Substitutions in a minibinder against a Geodermatophilaceae oxidoreductase

Target, an oxidoreductase from Geodermatophilaceae (possibly a single domain of it): MTSELATLRLRPAVHTHDVQDGRVRRHPQSHFLDFLIDGVSLVSTAHEQDNLVTDLNRDWVPDAVAPAVETLLGRRASPDLDAGRVPLLVCGSCGDLACGAVTAKLDVGTKEVTWSEFRWENGYEGPEPIDSLPDQVRFDRAQYEAELADAVHRVATLPESEPRFLERPRRGRHLRWPWKPRKD

Starting binder, 65 residues: MRRRRREVLKLEIAFYTKENPPYVIEKYVPEEKLDNVFEKLKNSPHTKKFPDADVVIYIVGRVLR

Predicted complex (target, then binder):
Amino acid sequence: MTSELATLRLRPAVHTHDVQDGRVRRHPQSHFLDFLIDGVSLVSTAHEQDNLVTDLNRDWVPDAVAPAVETLLGRRASPDLDAGRVPLLVCGSCGDLACGAVTAKLDVGTKEVTWSEFRWENGYEGPEPIDSLPDQVRFDRAQYEAELADAVHRVATLPESEPRFLERPRRGRHLRWPWKPRKD
Amino acid sequence: MRRRRREVLKLEIAFYTKENPPYVIEKYVPEEKLDNVFEKLKNSPHTKKFPDADVVIYIVGRVLR
Repeated sequence: MTSELATLRLRPAVHTHDVQDGRVRRHPQSHFLDFLIDGVSLVSTAHEQDNLVTDLNRDWVPDAVAPAVETLLGRRASPDLDAGRVPLLVCGSCGDLACGAVTAKLDVGTKEVTWSEFRWENGYEGPEPIDSLPDQVRFDRAQYEAELADAVHRVATLPESEPRFLERPRRGRHLRWPWKPRKD
Repeated sequence: MRRRRREVLKLEIAFYTKENPPYVIEKYVPEEKLDNVFEKLKNSPHTKKFPDADVVIYIVGRVLR
């Protein structure tokens, strides 16, 4: 019935961005910690999009990583998701779940942590299951929490993002904040 | 496999600062959610990364996602 317990590891990984700067195309890199489940990369397995990363990401502001760790520990809710769900992979450019996310139901039991009901979600369509992922993954709670315990520090030691600058002025349609000219 | 059936806007969001050329991120949203992008930018990790930035959103295309 139930499978053996899996082992969670965090592994440094690279996300390559694709930026069109006028006629020049650039490929700057940023760094994050990928989830390995029994040594297998979640990013590679759940390839719903080519641009997915974790929130354990050097490209985020430093104080965004600790809340992401707390969410993975079941200590903080994910307000953009149904209760009990956590994001595992998000858009590597914007970090917003609305651009697409791999999510799971998180259960923190007395001795085990379970990721189950893996879904592809975005801000404009209903969630869909992910065929390449199992129905659930069970972790030893102590090992899971130990692997995440130093994650904030490990992210802080990753290389900084390469610059993603537009050196050529954009032309065409654009919006500035505040967008709306009238107020309530 | 997953099918993308909805047309969305491809955005490039530029953070203009005094020190560098604008920093750029990509985002995909349906047109009716465009106002939500502005609200989320107030608290995003990228806005806090560039606290003095003037933010400009370029609509660079429409794609099926």

The site consists mostly of target loops. In the starting design, the binder's second strand forms backbone hydrogen bonds with the target's R164 and S93, and its third strand with the target's R173 and L175. The binder's helix faces the target's L175 to W179, and the loop after that helix meets the target's D59, W60 and V61. The target's Y124 lies against the binder's R6, V8 and P30.

All structures and binding outcomes described here are computational predictions, and none comes from an experiment. Each variant is made from, and compared with, the reference: the best design so far, initially the starting binder.

1. In the R65I variant, the interaction with the target is predicted to weaken. R65, the binder's last residue, hydrogen bonds to the target's Q49 in the reference. Isoleucine has no polar side-chain group to do the same, which may account for the loss, although the variant gives no reliable bound structure in which to check this. R65 is retained.

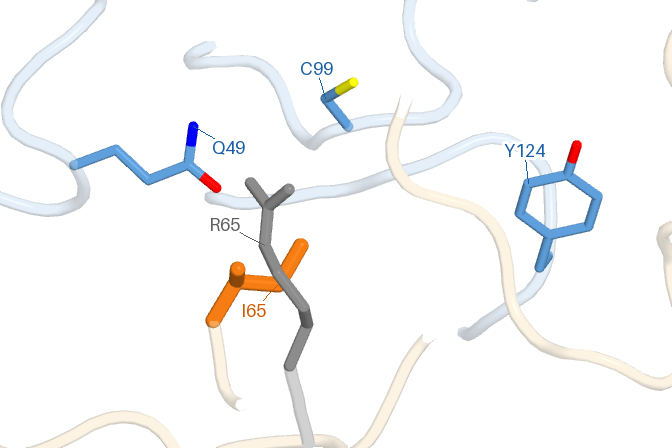
R65I with the target's Q49, C99 and Y124, showing the old side chain in gray, the new one in orange and target residues in blue. Only one of the repeated predictions is pictured each time, with dashes for its possible hydrogen bonds; the text follows the consensus of the predictions, so the two can differ.

2. Should the binder carry I57V, its predicted affinity holds about steady. This third-strand residue forms a backbone-to-backbone hydrogen bond with the target's L175, and valine keeps it. Both residues are β-branched and suit a strand, so a contact made through the main chain plausibly survives the loss of one carbon. Elsewhere, the binder's H46 gains a hydrogen bond to the target's R164. The reference is unchanged.

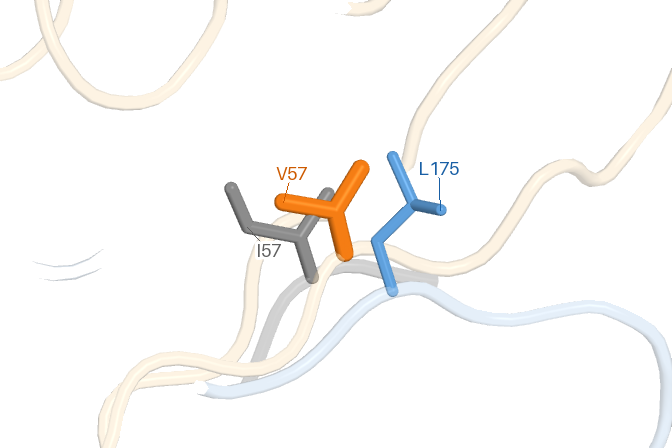
I57V beside the target's L175.

3. Given E12F, the variant is expected to fall short of the reference in binding the target. E12, on the first strand, forms a salt bridge with the target's R170. Phenylalanine gives this up and rests against the target's L166, while the binder's H46 again picks up a hydrogen bond to the target's R164. The new contacts apparently do not repay the lost charge pair, and E12 stays.

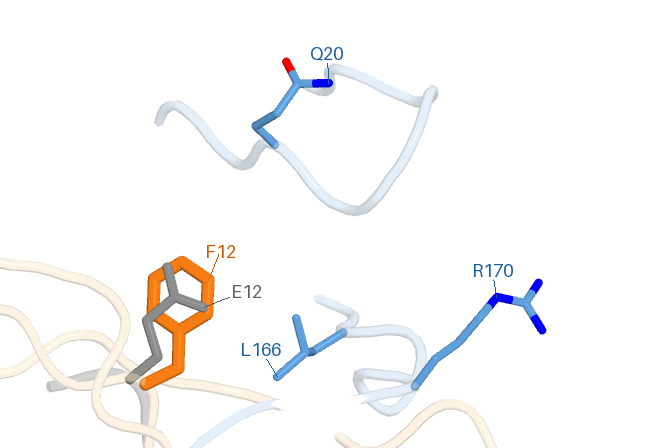
E12F with the target's Q20, L166 and R170.

4. With I25N, the modelled interaction is weakened. I25 sits on the second strand and lies against the target's C94, flanked by the binder's V24 and E26, which both hydrogen bond to the target. No dependable complex is obtained with asparagine. Being polar and less suited to a strand, it may spoil both the nonpolar contact and the local backbone geometry. The substitution is dropped.

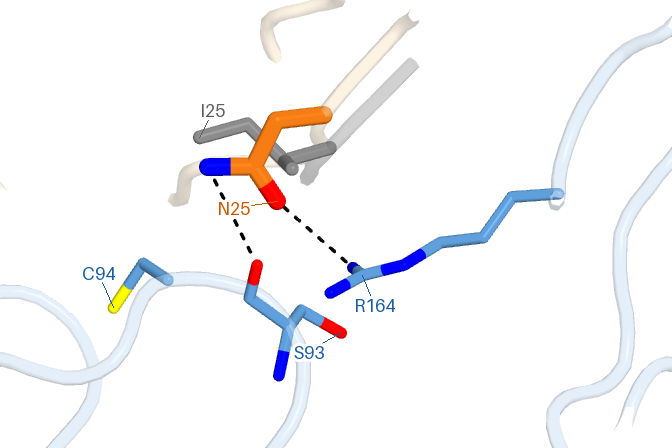
I25N with the target's S93, C94 and R164.

5. Should the binder carry F38I, its affinity for the target is predicted to fall. From the helix, F38 reaches the target's L175, R176, W177 and W179, whereas isoleucine only grazes L175 and W177. The binder also loses the packing of I25 on the target's C94 and of P45 and H46 on the target's W60, though its R65 gains a hydrogen bond to the target's N51. Hydrophobicity alone seems insufficient here, and the reach of the flat ring probably matters. F38 is kept.

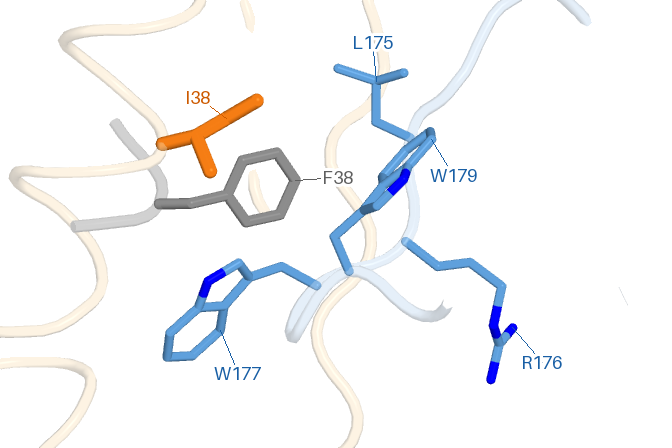
F38I with the target's L175, R176, W177 and W179.

6. Given F38E, the variant is expected to bind less well than the reference. Glutamate makes no lasting contact with the stretch that phenylalanine covers, and the binder shifts on the target. Its E12 loses the salt bridge with the target's R170, and its P21 leaves the target's F165 and E167, while its V24 comes against F165. Together with F38I, this suggests that the leucine- and tryptophan-rich patch needs a large nonpolar partner. F38 again remains.

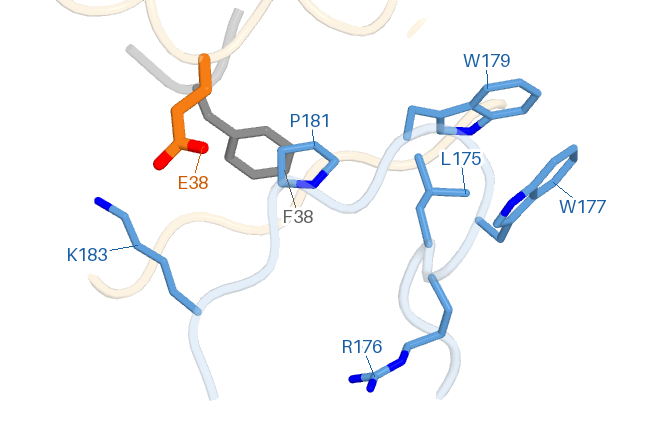
F38E with the target's L175, R176, W177, W179, P181 and K183.

7. In the Y23D variant, the interaction is computed to be weaker. Y23, on the second strand, lies against the target's R164 and F165 and also hydrogen bonds to R164. The aspartate variant cannot be placed on the target with confidence. Although aspartate could in principle pair with arginine, it lacks the broad ring that covers these two residues, a likely reason for the decline. It is not carried forward.

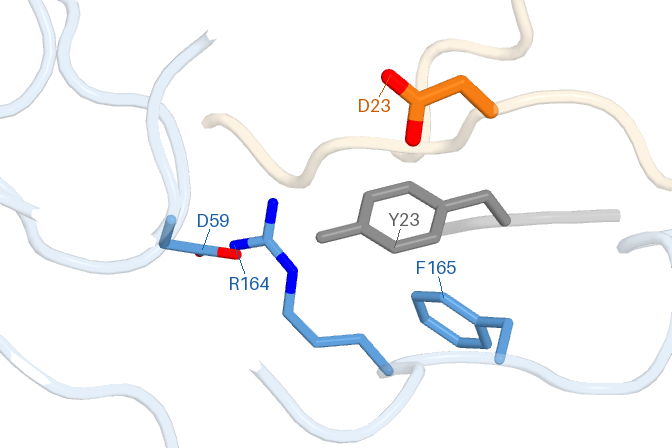
Y23D with the target's D59, R164 and F165.

8. Should the binder carry P30F, its predicted affinity falls sharply. P30 lies in the loop after the second strand, against the target's Y124. No trustworthy bound arrangement emerges for phenylalanine, so the cause can only be inferred. Proline restricts the backbone and takes little room, and a bulky ring in its place may loosen the loop or crowd the target. P30 is retained.

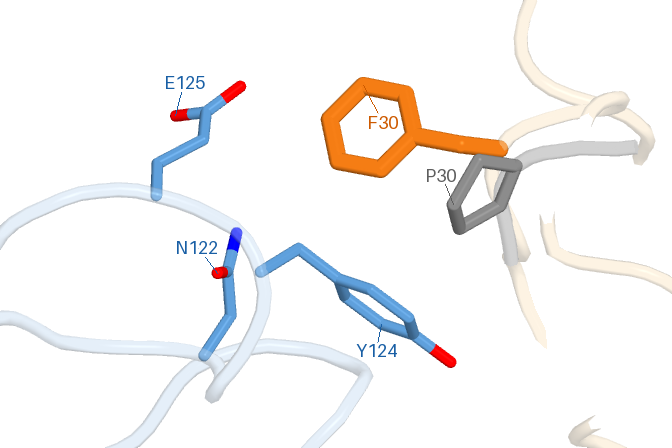
P30F with the target's N122, Y124 and E125.

9. Given H46M, the variant is expected to surpass the reference in binding the target. In the loop after the helix, H46 touches the target's W60 and hydrogen bonds to the backbone of its S93. Methionine forgoes that bond but fits against the target's D59, W60 and C94. The binder also gains packing of Y23 on the target's P163 and of K49 on the target's W60. A flexible, nonpolar side chain appears to fill the space by the tryptophan and cysteine better than histidine does. This variant becomes the reference.

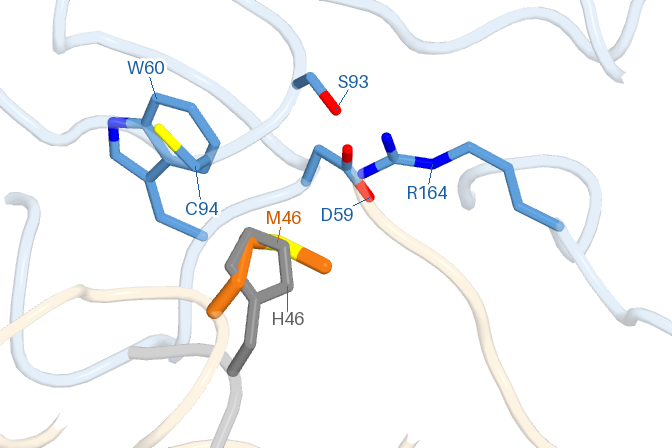
H46M with the target's D59, W60, S93, C94 and R164.

10. In the V37A variant, the interaction is predicted to strengthen. Neither valine nor alanine at this helix position keeps a steady contact with the target, so direct contacts do not explain the gain. Elsewhere, the binder's K40 and D54 form salt bridges with the target's D80 and R176, respectively, and the binder's M1 loses a backbone hydrogen bond to the target's D131. Alanine favors a helix more than valine does and may help this one settle. V37A is carried forward with H46M.

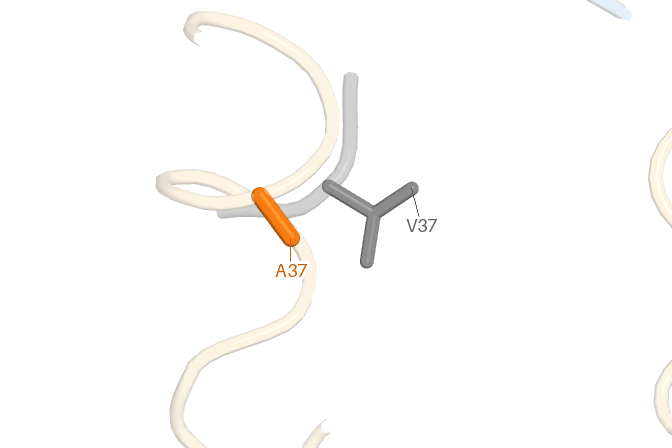
V37A, with no target residue near enough to be drawn.

11. Should the binder carry K48R, its affinity is predicted to rise. Lysine at this loop position lies against the target's V61. Arginine keeps that contact and adds a salt bridge with the target's D63, presumably because its longer side chain and broad charged end reach the carboxylate more easily. The binder's T47 and V55 also come against the target's P181, while its D54 loses the bridge to the target's R176. The reference now carries V37A/H46M/K48R.

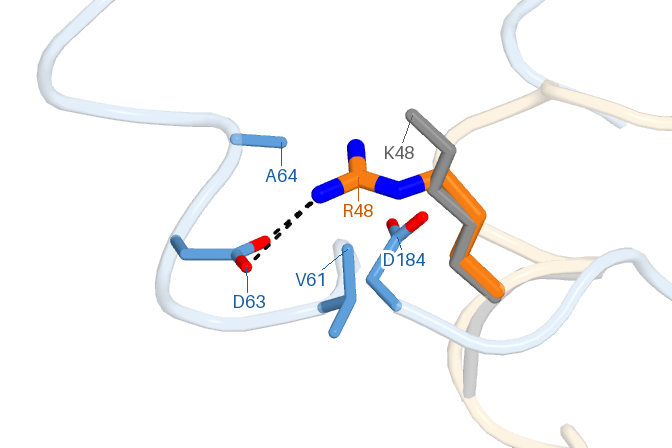
K48R with the target's V61, D63, A64 and D184.

12. Given V56E, the variant is expected to roughly equal the reference. Valine and glutamate both rest against the target's H174 from the third strand, suggesting that the nonpolar stem of glutamate can stand in for valine. The binder's L34 gains contact with the target's L175, and its P22 loses packing on the target's L166. With no clear advantage, the substitution is not adopted.

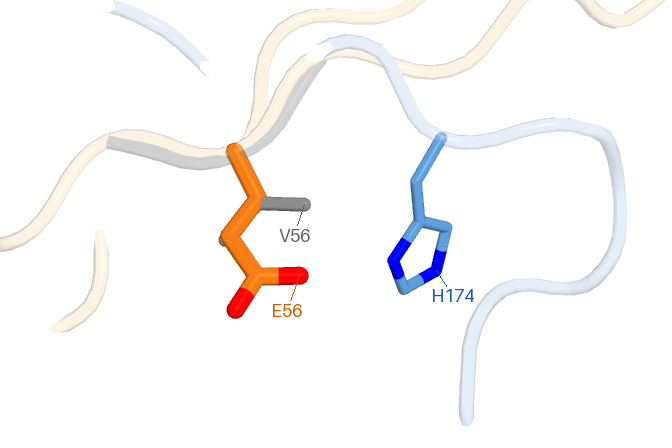
V56E beside the target's H174.

13. In the Y23F variant, the modelled interaction is essentially preserved. Phenylalanine covers the target's P163, R164 and F165 as tyrosine does, but makes no hydrogen bond to R164. Read alongside Y23D, this points to the aromatic ring as the useful feature and the hydroxyl as dispensable. The reference keeps Y23.

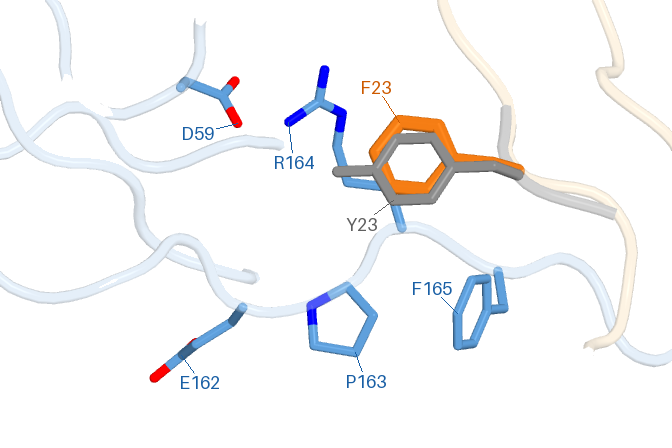
Y23F with the target's D59, E162, P163, R164 and F165.

14. With P21N, the binder's predicted affinity holds about steady. In the loop before the second strand, proline touches the target's F165 and E167, whereas asparagine touches its L166. The binder's P22 gains contact with the target's P169 and its Y58 hydrogen bonds to the backbone of the target's R170, while its D54 loses a salt bridge with the target's K180. These exchanges seem to balance, and P21 stays.

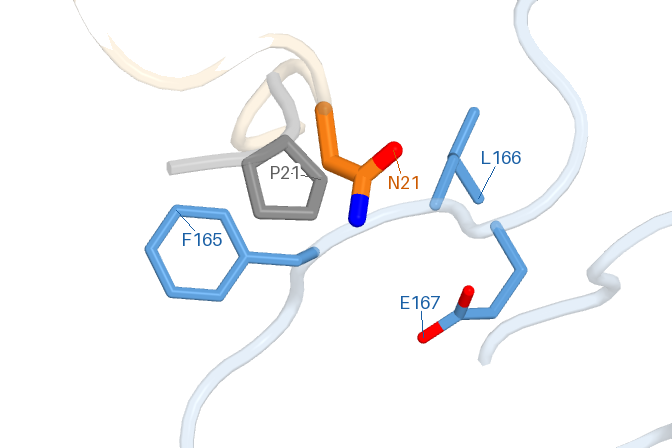
P21N with the target's F165, L166 and E167.

15. Given K40R, the variant is expected to bind about as well as the reference. K40, on the helix, lies against the target's D80 and D96 and forms a salt bridge with D80. Arginine bridges both aspartates and packs against the target's D96 and A98. The additional charge pair brings no evident benefit, perhaps because water competes for these groups. The reference is unchanged.

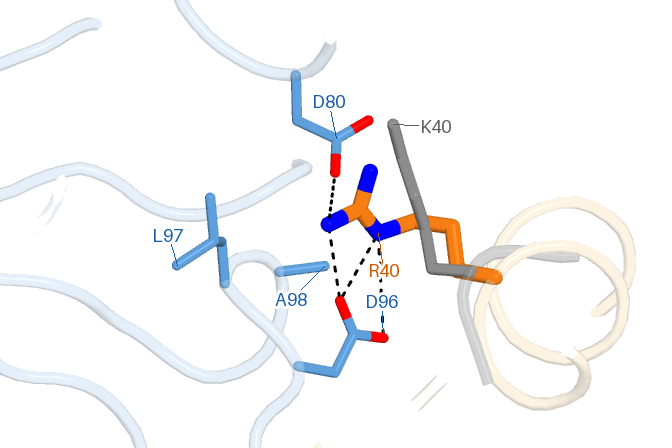
K40R with the target's D80, D96, L97 and A98.

16. In the K40W variant, the interaction is likewise predicted to be preserved. Tryptophan leaves both aspartates and lies against the target's A98 and G123. The binder also loses packing of K42 on the target's W179 and of T47 on the target's P181, as well as the bridge from D54 to the target's K180. Since neither adding nor removing a salt bridge at position 40 shifts the outcome, it probably contributes little through charge, or new packing compensates. K40 is retained.

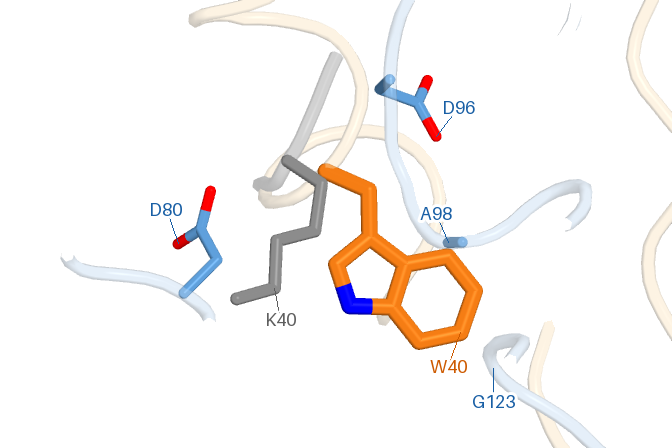
K40W with the target's D80, D96, A98 and G123.

17. Should the binder carry V8A, its affinity is expected to stay about the same. V8, on the first strand, touches the target's Y124, and alanine no longer does so steadily. The binder's R6 also leaves Y124, and its T47 and V55 leave the target's P181. These contacts appear to be of minor importance, which hints that the cost of P30F involves more than lost packing on Y124. V8A is not adopted.

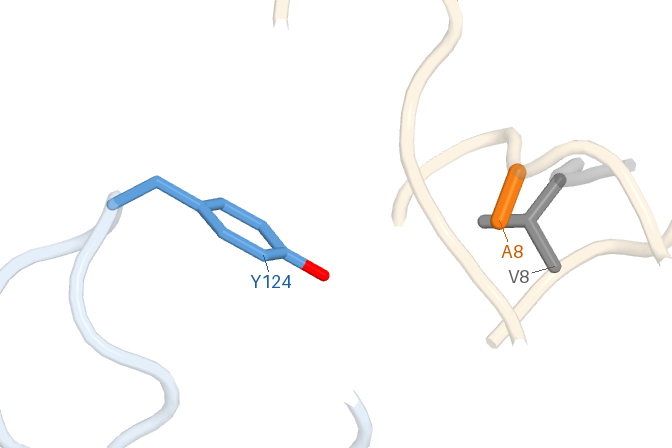
V8A beside the target's Y124.

The best design overall is that of variant 11, carrying V37A/H46M/K48R. It is predicted to bind far better than the starting binder, and its interface is modelled with confidence.

Final binder: MRRRRREVLKLEIAFYTKENPPYVIEKYVPEEKLDNAFEKLKNSPMTRKFPDADVVIYIVGRVLR

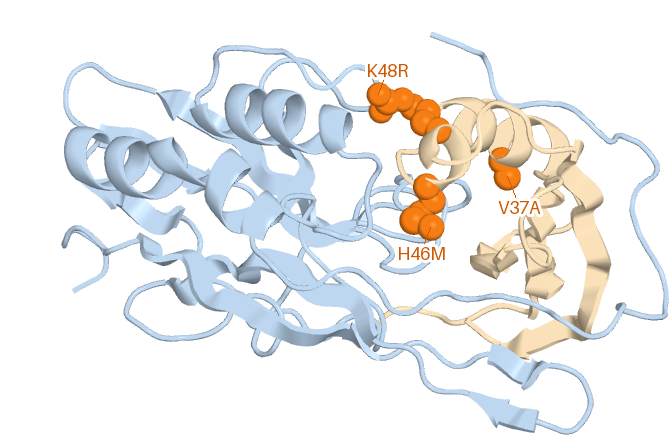
The whole final complex, with the target in pale blue, the binder in pale orange and side chains that differ from the start as orange spheres.

Against this target, the predictions favor a binder whose strands hydrogen bond along the target's R164 to L166 and R173 to L175, supported by well-fitted nonpolar side chains. They favor an aromatic ring at binder position 23 over the target's P163 to F165, isoleucine at 25 against the target's C94, phenylalanine at 38 against the target's L175 and W177, and methionine at 46 by the target's W60 and C94. The preferred charged residues are glutamate at 12 for the target's R170, arginine at 48 for its D63, and arginine at 65 for its Q49 and N51. Proline at 30 and alanine at 37 are also favored, possibly for their effects on the binder's own shape. Binder positions 8, 21, 40, 56 and 57 tolerate the substitutions tried, without predicted gain. The changes to avoid are a small polar or acidic residue at 23 or 25, loss of the ring at 38, a bulky ring at 30, and a nonpolar replacement at 12 or 65.